# An antibody Fv against a YdgH/BhsA/McbA-like protein

## The starting interface

The target is a YdgH/BhsA/McbA-like domain-containing protein from Gammaproteobacteria.

Target sequence: MKKLMFGPIVLAAALLSGCATEMSDRASHVQIIDQAQASQYQFVANVTGTSSLSGVSRQTGYQNAIYEALDKAAGIGAQYVVIDPKSSPSYWATGQVVRATAYKNK

Starting Fv: VH: EVQLQESGPGLVKPGGSLSLSCAASGFLFRFSAMSWVRQTPERGLEWVAYIGVSGVAFYAPSTVKGRFTVSRDNAKNTLYLQMNSLTSEDTAVYYCAAGDVVMQTYFAYWGQGTLVTVSS VL: DIQMTQSPASLSASVGDRVTITCRASENIKTFLAWYQQKPGKSPKLLVYNANGLQEGVPSRFSGSGSGTDFSLTISSLQPEDFATYYCQHVDYGGYTFGSGTKLEIK

Numbering is sequential along each chain; H: marks the heavy chain, L: the light chain, and target residues have no prefix. Every structure and outcome here is a computer prediction, not a laboratory measurement.

CDR-H2 and CDR-H3 meet the target's Q31–D34 loop, with CDR-H3 also reaching I83 and P85. CDR-H1 lies against the helix spanning Y62–L70, and the light chain covers A36 and Q37. Each round is compared with the reference, the best design so far.

## CDR-H3 and the D34 loop

Round 1 tests H:T105→I, and computed binding goes down sharply. The threonine rests against D34 and hydrogen-bonds to it through side chain and backbone. Isoleucine has no hydroxyl to offer the carboxylate, a possible cause, but the variant cannot be placed reliably.

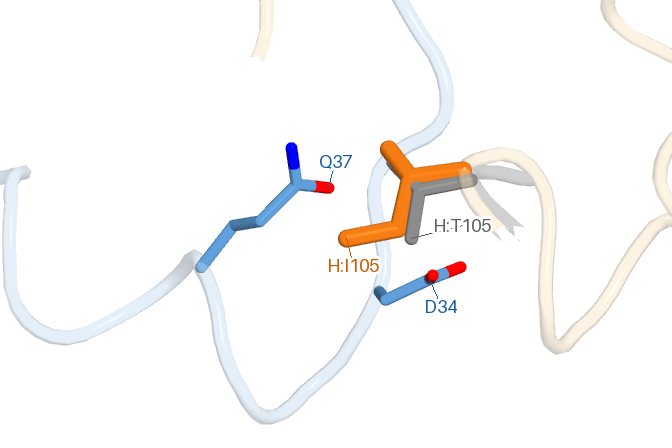
H:T105→I near D34 and Q37, overlaid on the earlier pose, with the old side chain gray, the new one orange and target residues blue. These views use one predicted model apiece and draw its polar contacts as dashes; the text goes by what most predictions agree on, which may be fewer bonds.

With H:V101→W + H:Q104→Y in round 2, computed binding also drops steeply. H:V101 touches I83, while H:Q104 lies along I32 and I33 and bonds to D34 through its backbone. The aromatic rings may be too bulky, although no dependable pose emerges and neither can be blamed individually.

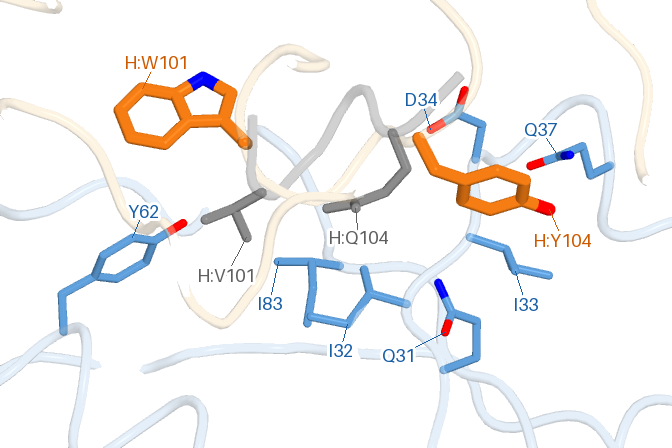
H:V101→W + H:Q104→Y overlaid on the earlier pose, with Q31–D34 and I83.

## CDR-H2 beside Q31 and I32

In round 3, H:V53→T sends computed binding up, and the variant becomes the reference. Valine contacts I32 and makes a backbone hydrogen bond to Q31; threonine instead bonds to the backbone of I32. A hydroxyl on a similarly sized side chain appears to suit this loop, even though H:S54's backbone and L:Y93 also lose bonds to Q31.

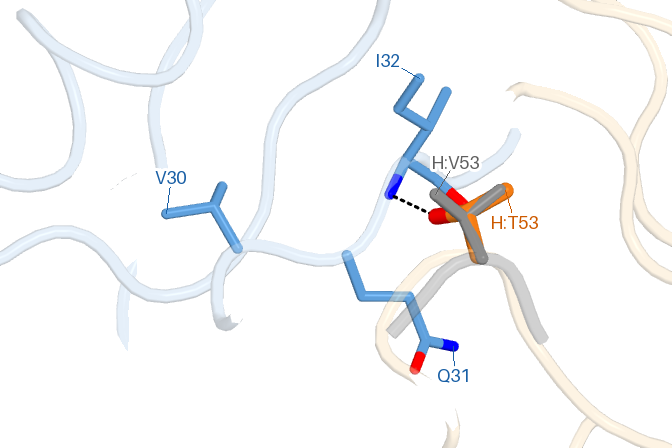
H:V53→T beside V30, Q31 and I32.

Round 4, H:S54→A, leaves computed binding about level and is not kept. Alanine still touches H29 and Q31 but gives up serine's hydrogen bond to Q31, which therefore seems dispensable.

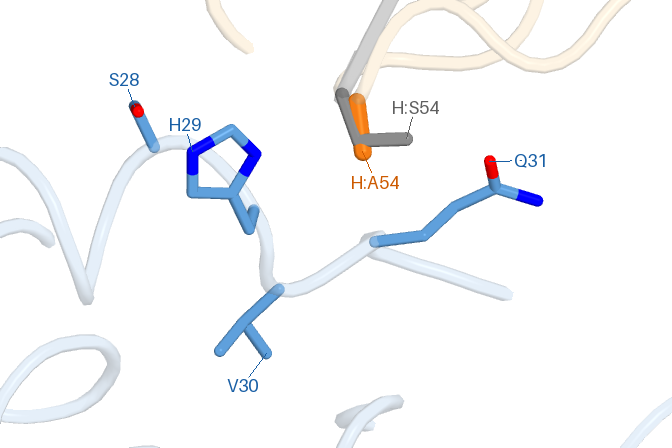
H:S54→A beside S28–Q31.

## CDR-H3 and the flanking loops

Round 5 repeats H:T105→I on the new reference, and computed binding goes down. Isoleucine sits against D34 and Q37 without threonine's hydrogen bonds to D34. Nonpolar contact seems a poor exchange here, even with L:Y93 regaining its bond to Q31.

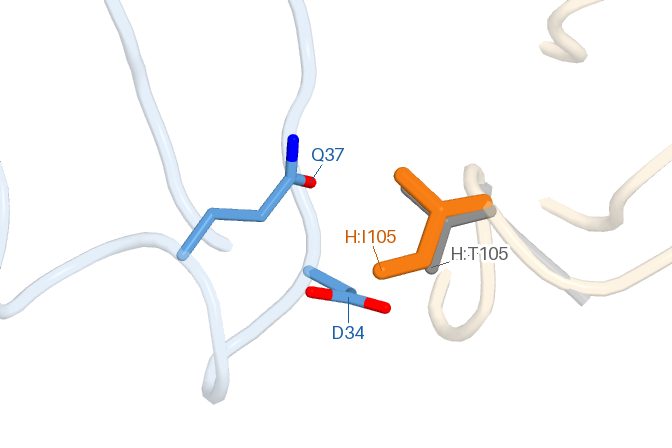
H:T105→I with D34 and Q37.

Computed binding falls heavily in round 6 with H:F31→L + H:Q104→R. Leucine keeps the phenylalanine's contacts with I32, I66 and Y67 but misses Q63. Arginine only grazes D34 and P85, abandoning glutamine's hold on I32–D34, and H:V101 leaves I83. Either substitution could be responsible.

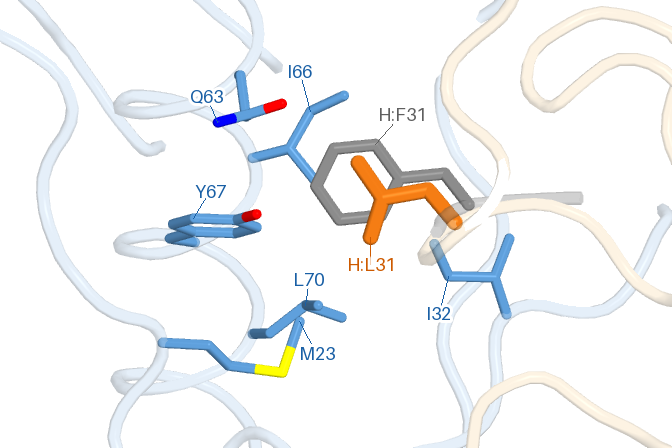
H:F31→L among I32, Q63, I66, Y67 and L70.

Round 7 introduces L:F32→L + L:Y93→L with little change in computed binding, so the reference stands. L:L32 merely brushes A36, where the ring met A36 and Q37. L:L93 retains Q37 but loses I33 and the hydrogen bond to D34's backbone. These light-chain rings apparently contribute little.

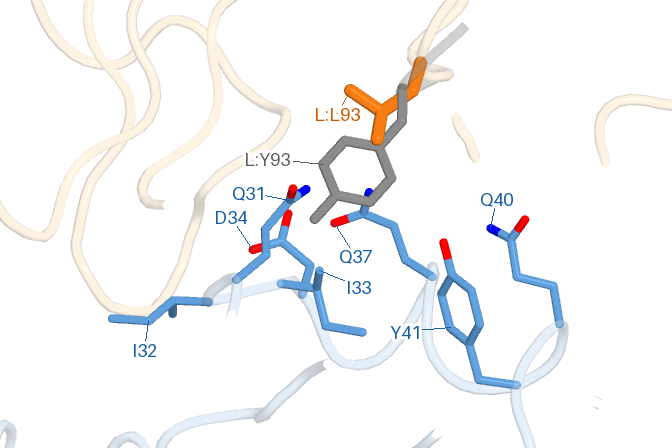
L:Y93→L near I33, D34 and Q37.

H:T105→N, in round 8, lowers computed binding. Asparagine preserves the backbone bond to D34, but its side chain bonds to Q37 instead of D34. Polarity alone thus seems insufficient to replace threonine.

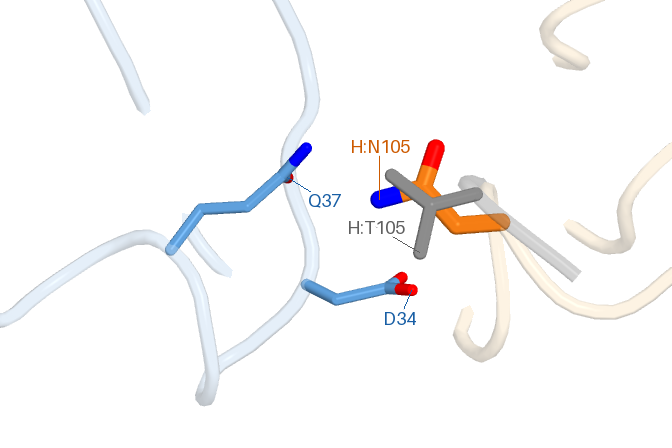
H:T105→N with D34 and Q37.

Computed binding holds steady for H:V102→A in round 9, and the valine stays. The shorter side chain keeps P85 and loses I83, suggesting that this particular I83 contact matters little.

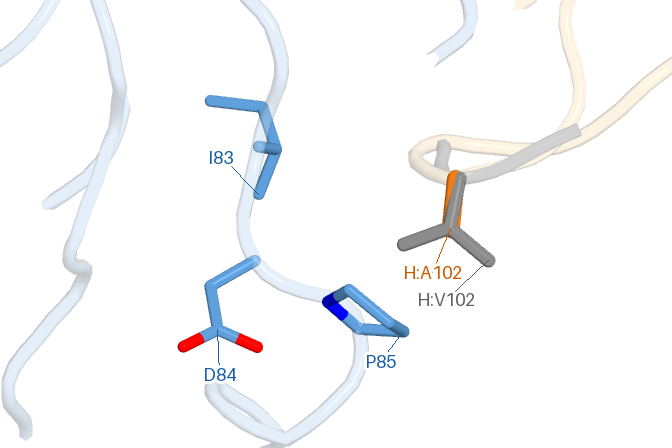
H:V102→A beside I83, D84 and P85.

Round 10 tries H:T105→D, and computed binding goes far down. Replacing the hydroxyl that bonds to D34 with another carboxylate plausibly creates repulsion, though the variant's placement is too uncertain to show this.

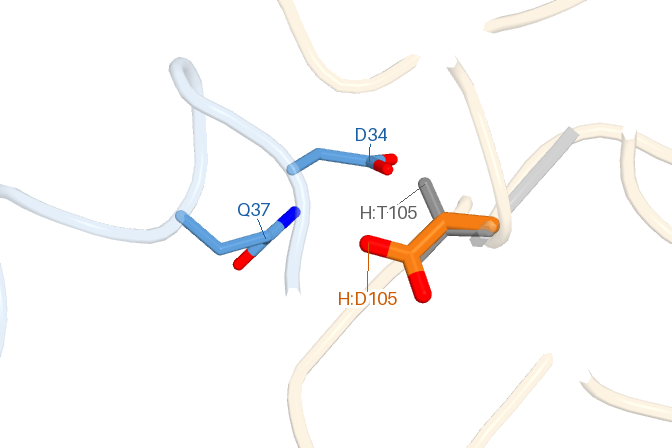
H:T105→D overlaid on the earlier pose, near D34 and Q37.

In round 11, H:Q104→P + L:Y93→F brings computed binding down. Proline touches I32–D34, but the backbone bond to D34 disappears and H:V101 leaves I83. Phenylalanine retains I33 while losing Q37 and tyrosine's bond to the D34 backbone. Round 7's tolerance at L:93 makes proline the likelier cause, without isolating it.

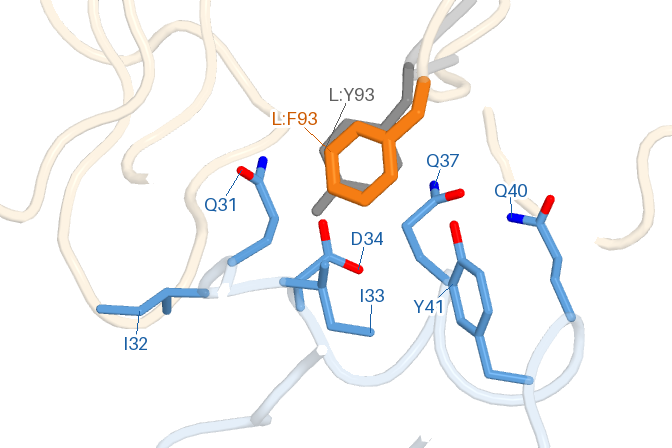
L:Y93→F near I33, D34 and Q37.

## The heavy-chain loops, from Y67 to D34

Round 12 combines H:R30→Q + H:S54→A; computed binding goes up, and both enter the reference. Arginine lies against M23 and Y67, whereas glutamine hydrogen-bonds to Q63 and Y67. Alanine again keeps H29 and Q31 without serine's bond. Because H:S54→A alone was neutral in round 4, the gain probably comes from the glutamine amide pairing with the helix's polar groups.

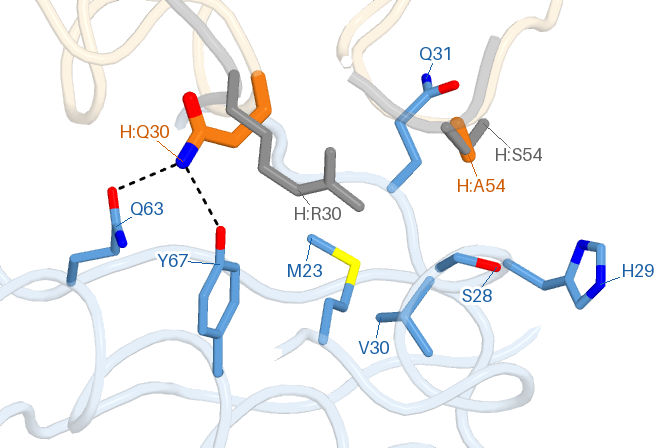
H:R30→Q + H:S54→A with M23, H29, Q31, Q63 and Y67.

For H:G52→S + H:T105→I in round 13, computed binding declines. Serine contacts and hydrogen-bonds to Q31, which glycine scarcely reached. Isoleucine keeps the backbone bond to D34 and the contacts with D34 and Q37, but lacks the side-chain bond. The decline resembles round 5, although serine's own effect is unresolved.

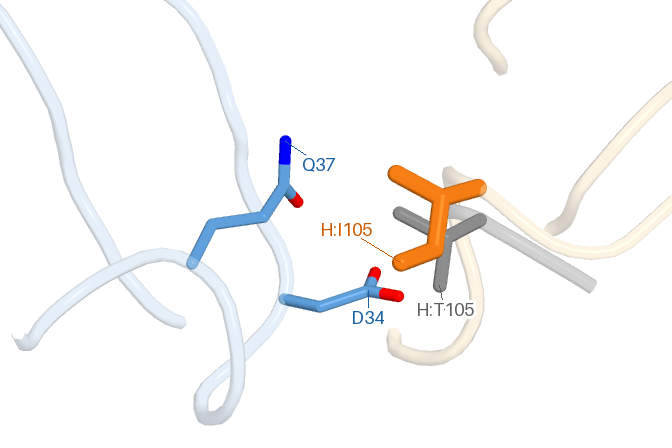
H:T105→I against D34 and Q37.

A large drop in computed binding follows H:T53→L in round 14. Leucine touches I32 but cannot bond to its backbone, and neighbouring H:A54 loses H29 and Q31. The longer side chain probably displaces CDR-H2, consistent with a site that prefers something small and polar.

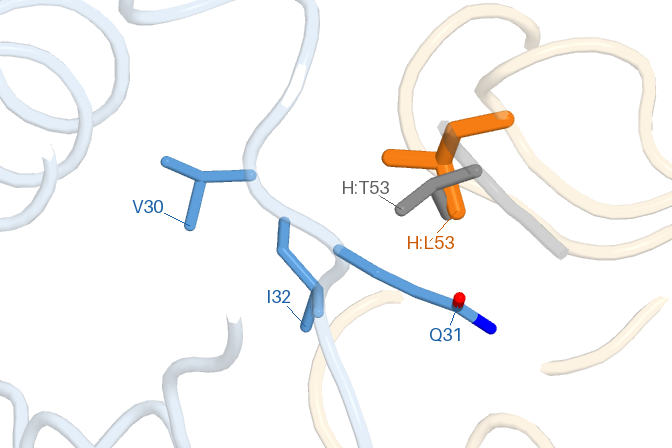
H:T53→L beside V30, Q31 and I32.

Round 15, H:V56→T + H:T105→I, leaves computed binding essentially unchanged and is not adopted. Position H:56 only skims Q31 with either residue, while isoleucine touches D34 and Q37 without threonine's hydrogen bonds. H:T56 may offset the usual cost of isoleucine, but the contacts do not show how.

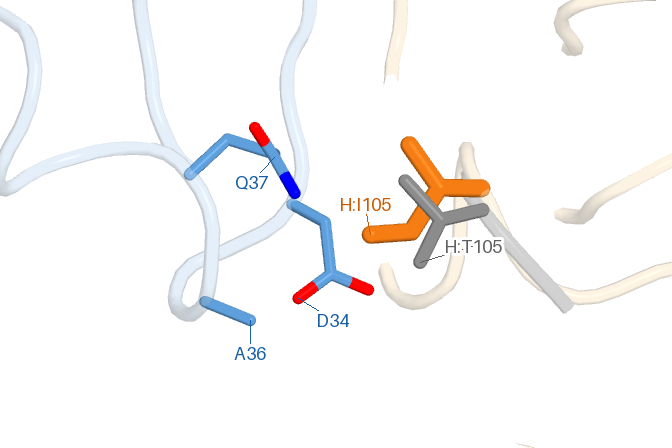
H:T105→I with D34, A36 and Q37.

With H:Q104→M + H:T105→N in round 16, computed binding goes down markedly. Methionine reproduces glutamine's contacts with I32–D34, including the backbone bond. Asparagine touches D34 without hydrogen-bonding and loses Q37, while H:V101 leaves I83. Losing the D34 bonds may contribute, but the substitutions' shares cannot be separated.

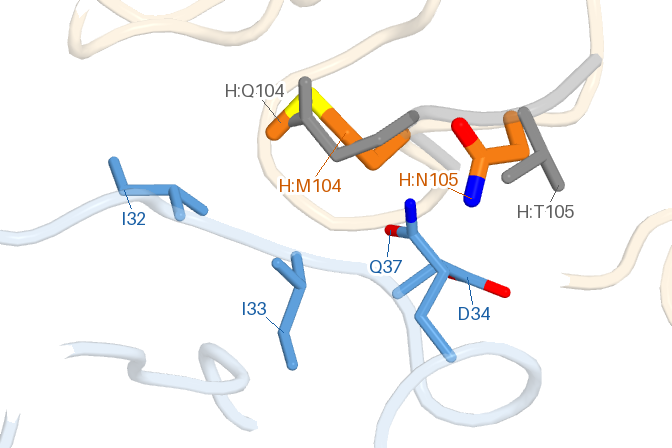
H:Q104→M + H:T105→N with I32, I33, D34 and Q37.

## What this target wants from a binder

The best design is that of round 12, carrying H:R30→Q + H:V53→T + H:S54→A. Its computed binding is far above the start's, and its modelled interface is moderately confident.

Final Fv: VH: EVQLQESGPGLVKPGGSLSLSCAASGFLFQFSAMSWVRQTPERGLEWVAYIGTAGVAFYAPSTVKGRFTVSRDNAKNTLYLQMNSLTSEDTAVYYCAAGDVVMQTYFAYWGQGTLVTVSS VL: DIQMTQSPASLSASVGDRVTITCRASENIKTFLAWYQQKPGKSPKLLVYNANGLQEGVPSRFSGSGSGTDFSLTISSLQPEDFATYYCQHVDYGGYTFGSGTKLEIK

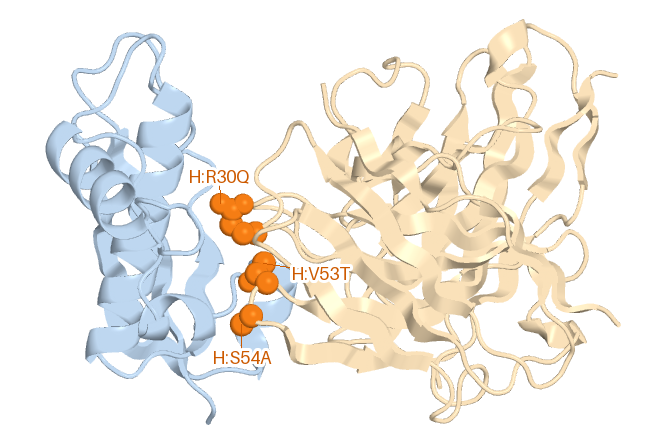
The final complex, with the target pale blue, the binder pale orange and side chains that differ from the start as orange spheres.

The predictions favor compact polar side chains along the Q31–D34 loop: threonine at H:53 for the I32 backbone, and threonine at H:105 for D34. On the helix, they favor glutamine at H:30 to pair with Q63 and Y67.

They also support keeping aromatic H:F31 against I32, I66 and Y67, H:Q104 along I32–D34, and H:V101 against I83. That evidence is weaker, since these positions change only in paired substitutions. H:54 and H:102 tolerate alanine, and L:32 and L:93 together tolerate leucine.

The predictions disfavor leucine at H:53 and, at H:105, aspartate above all, along with asparagine and usually isoleucine. Extra hydrogen bonds to Q31 bring no evident benefit.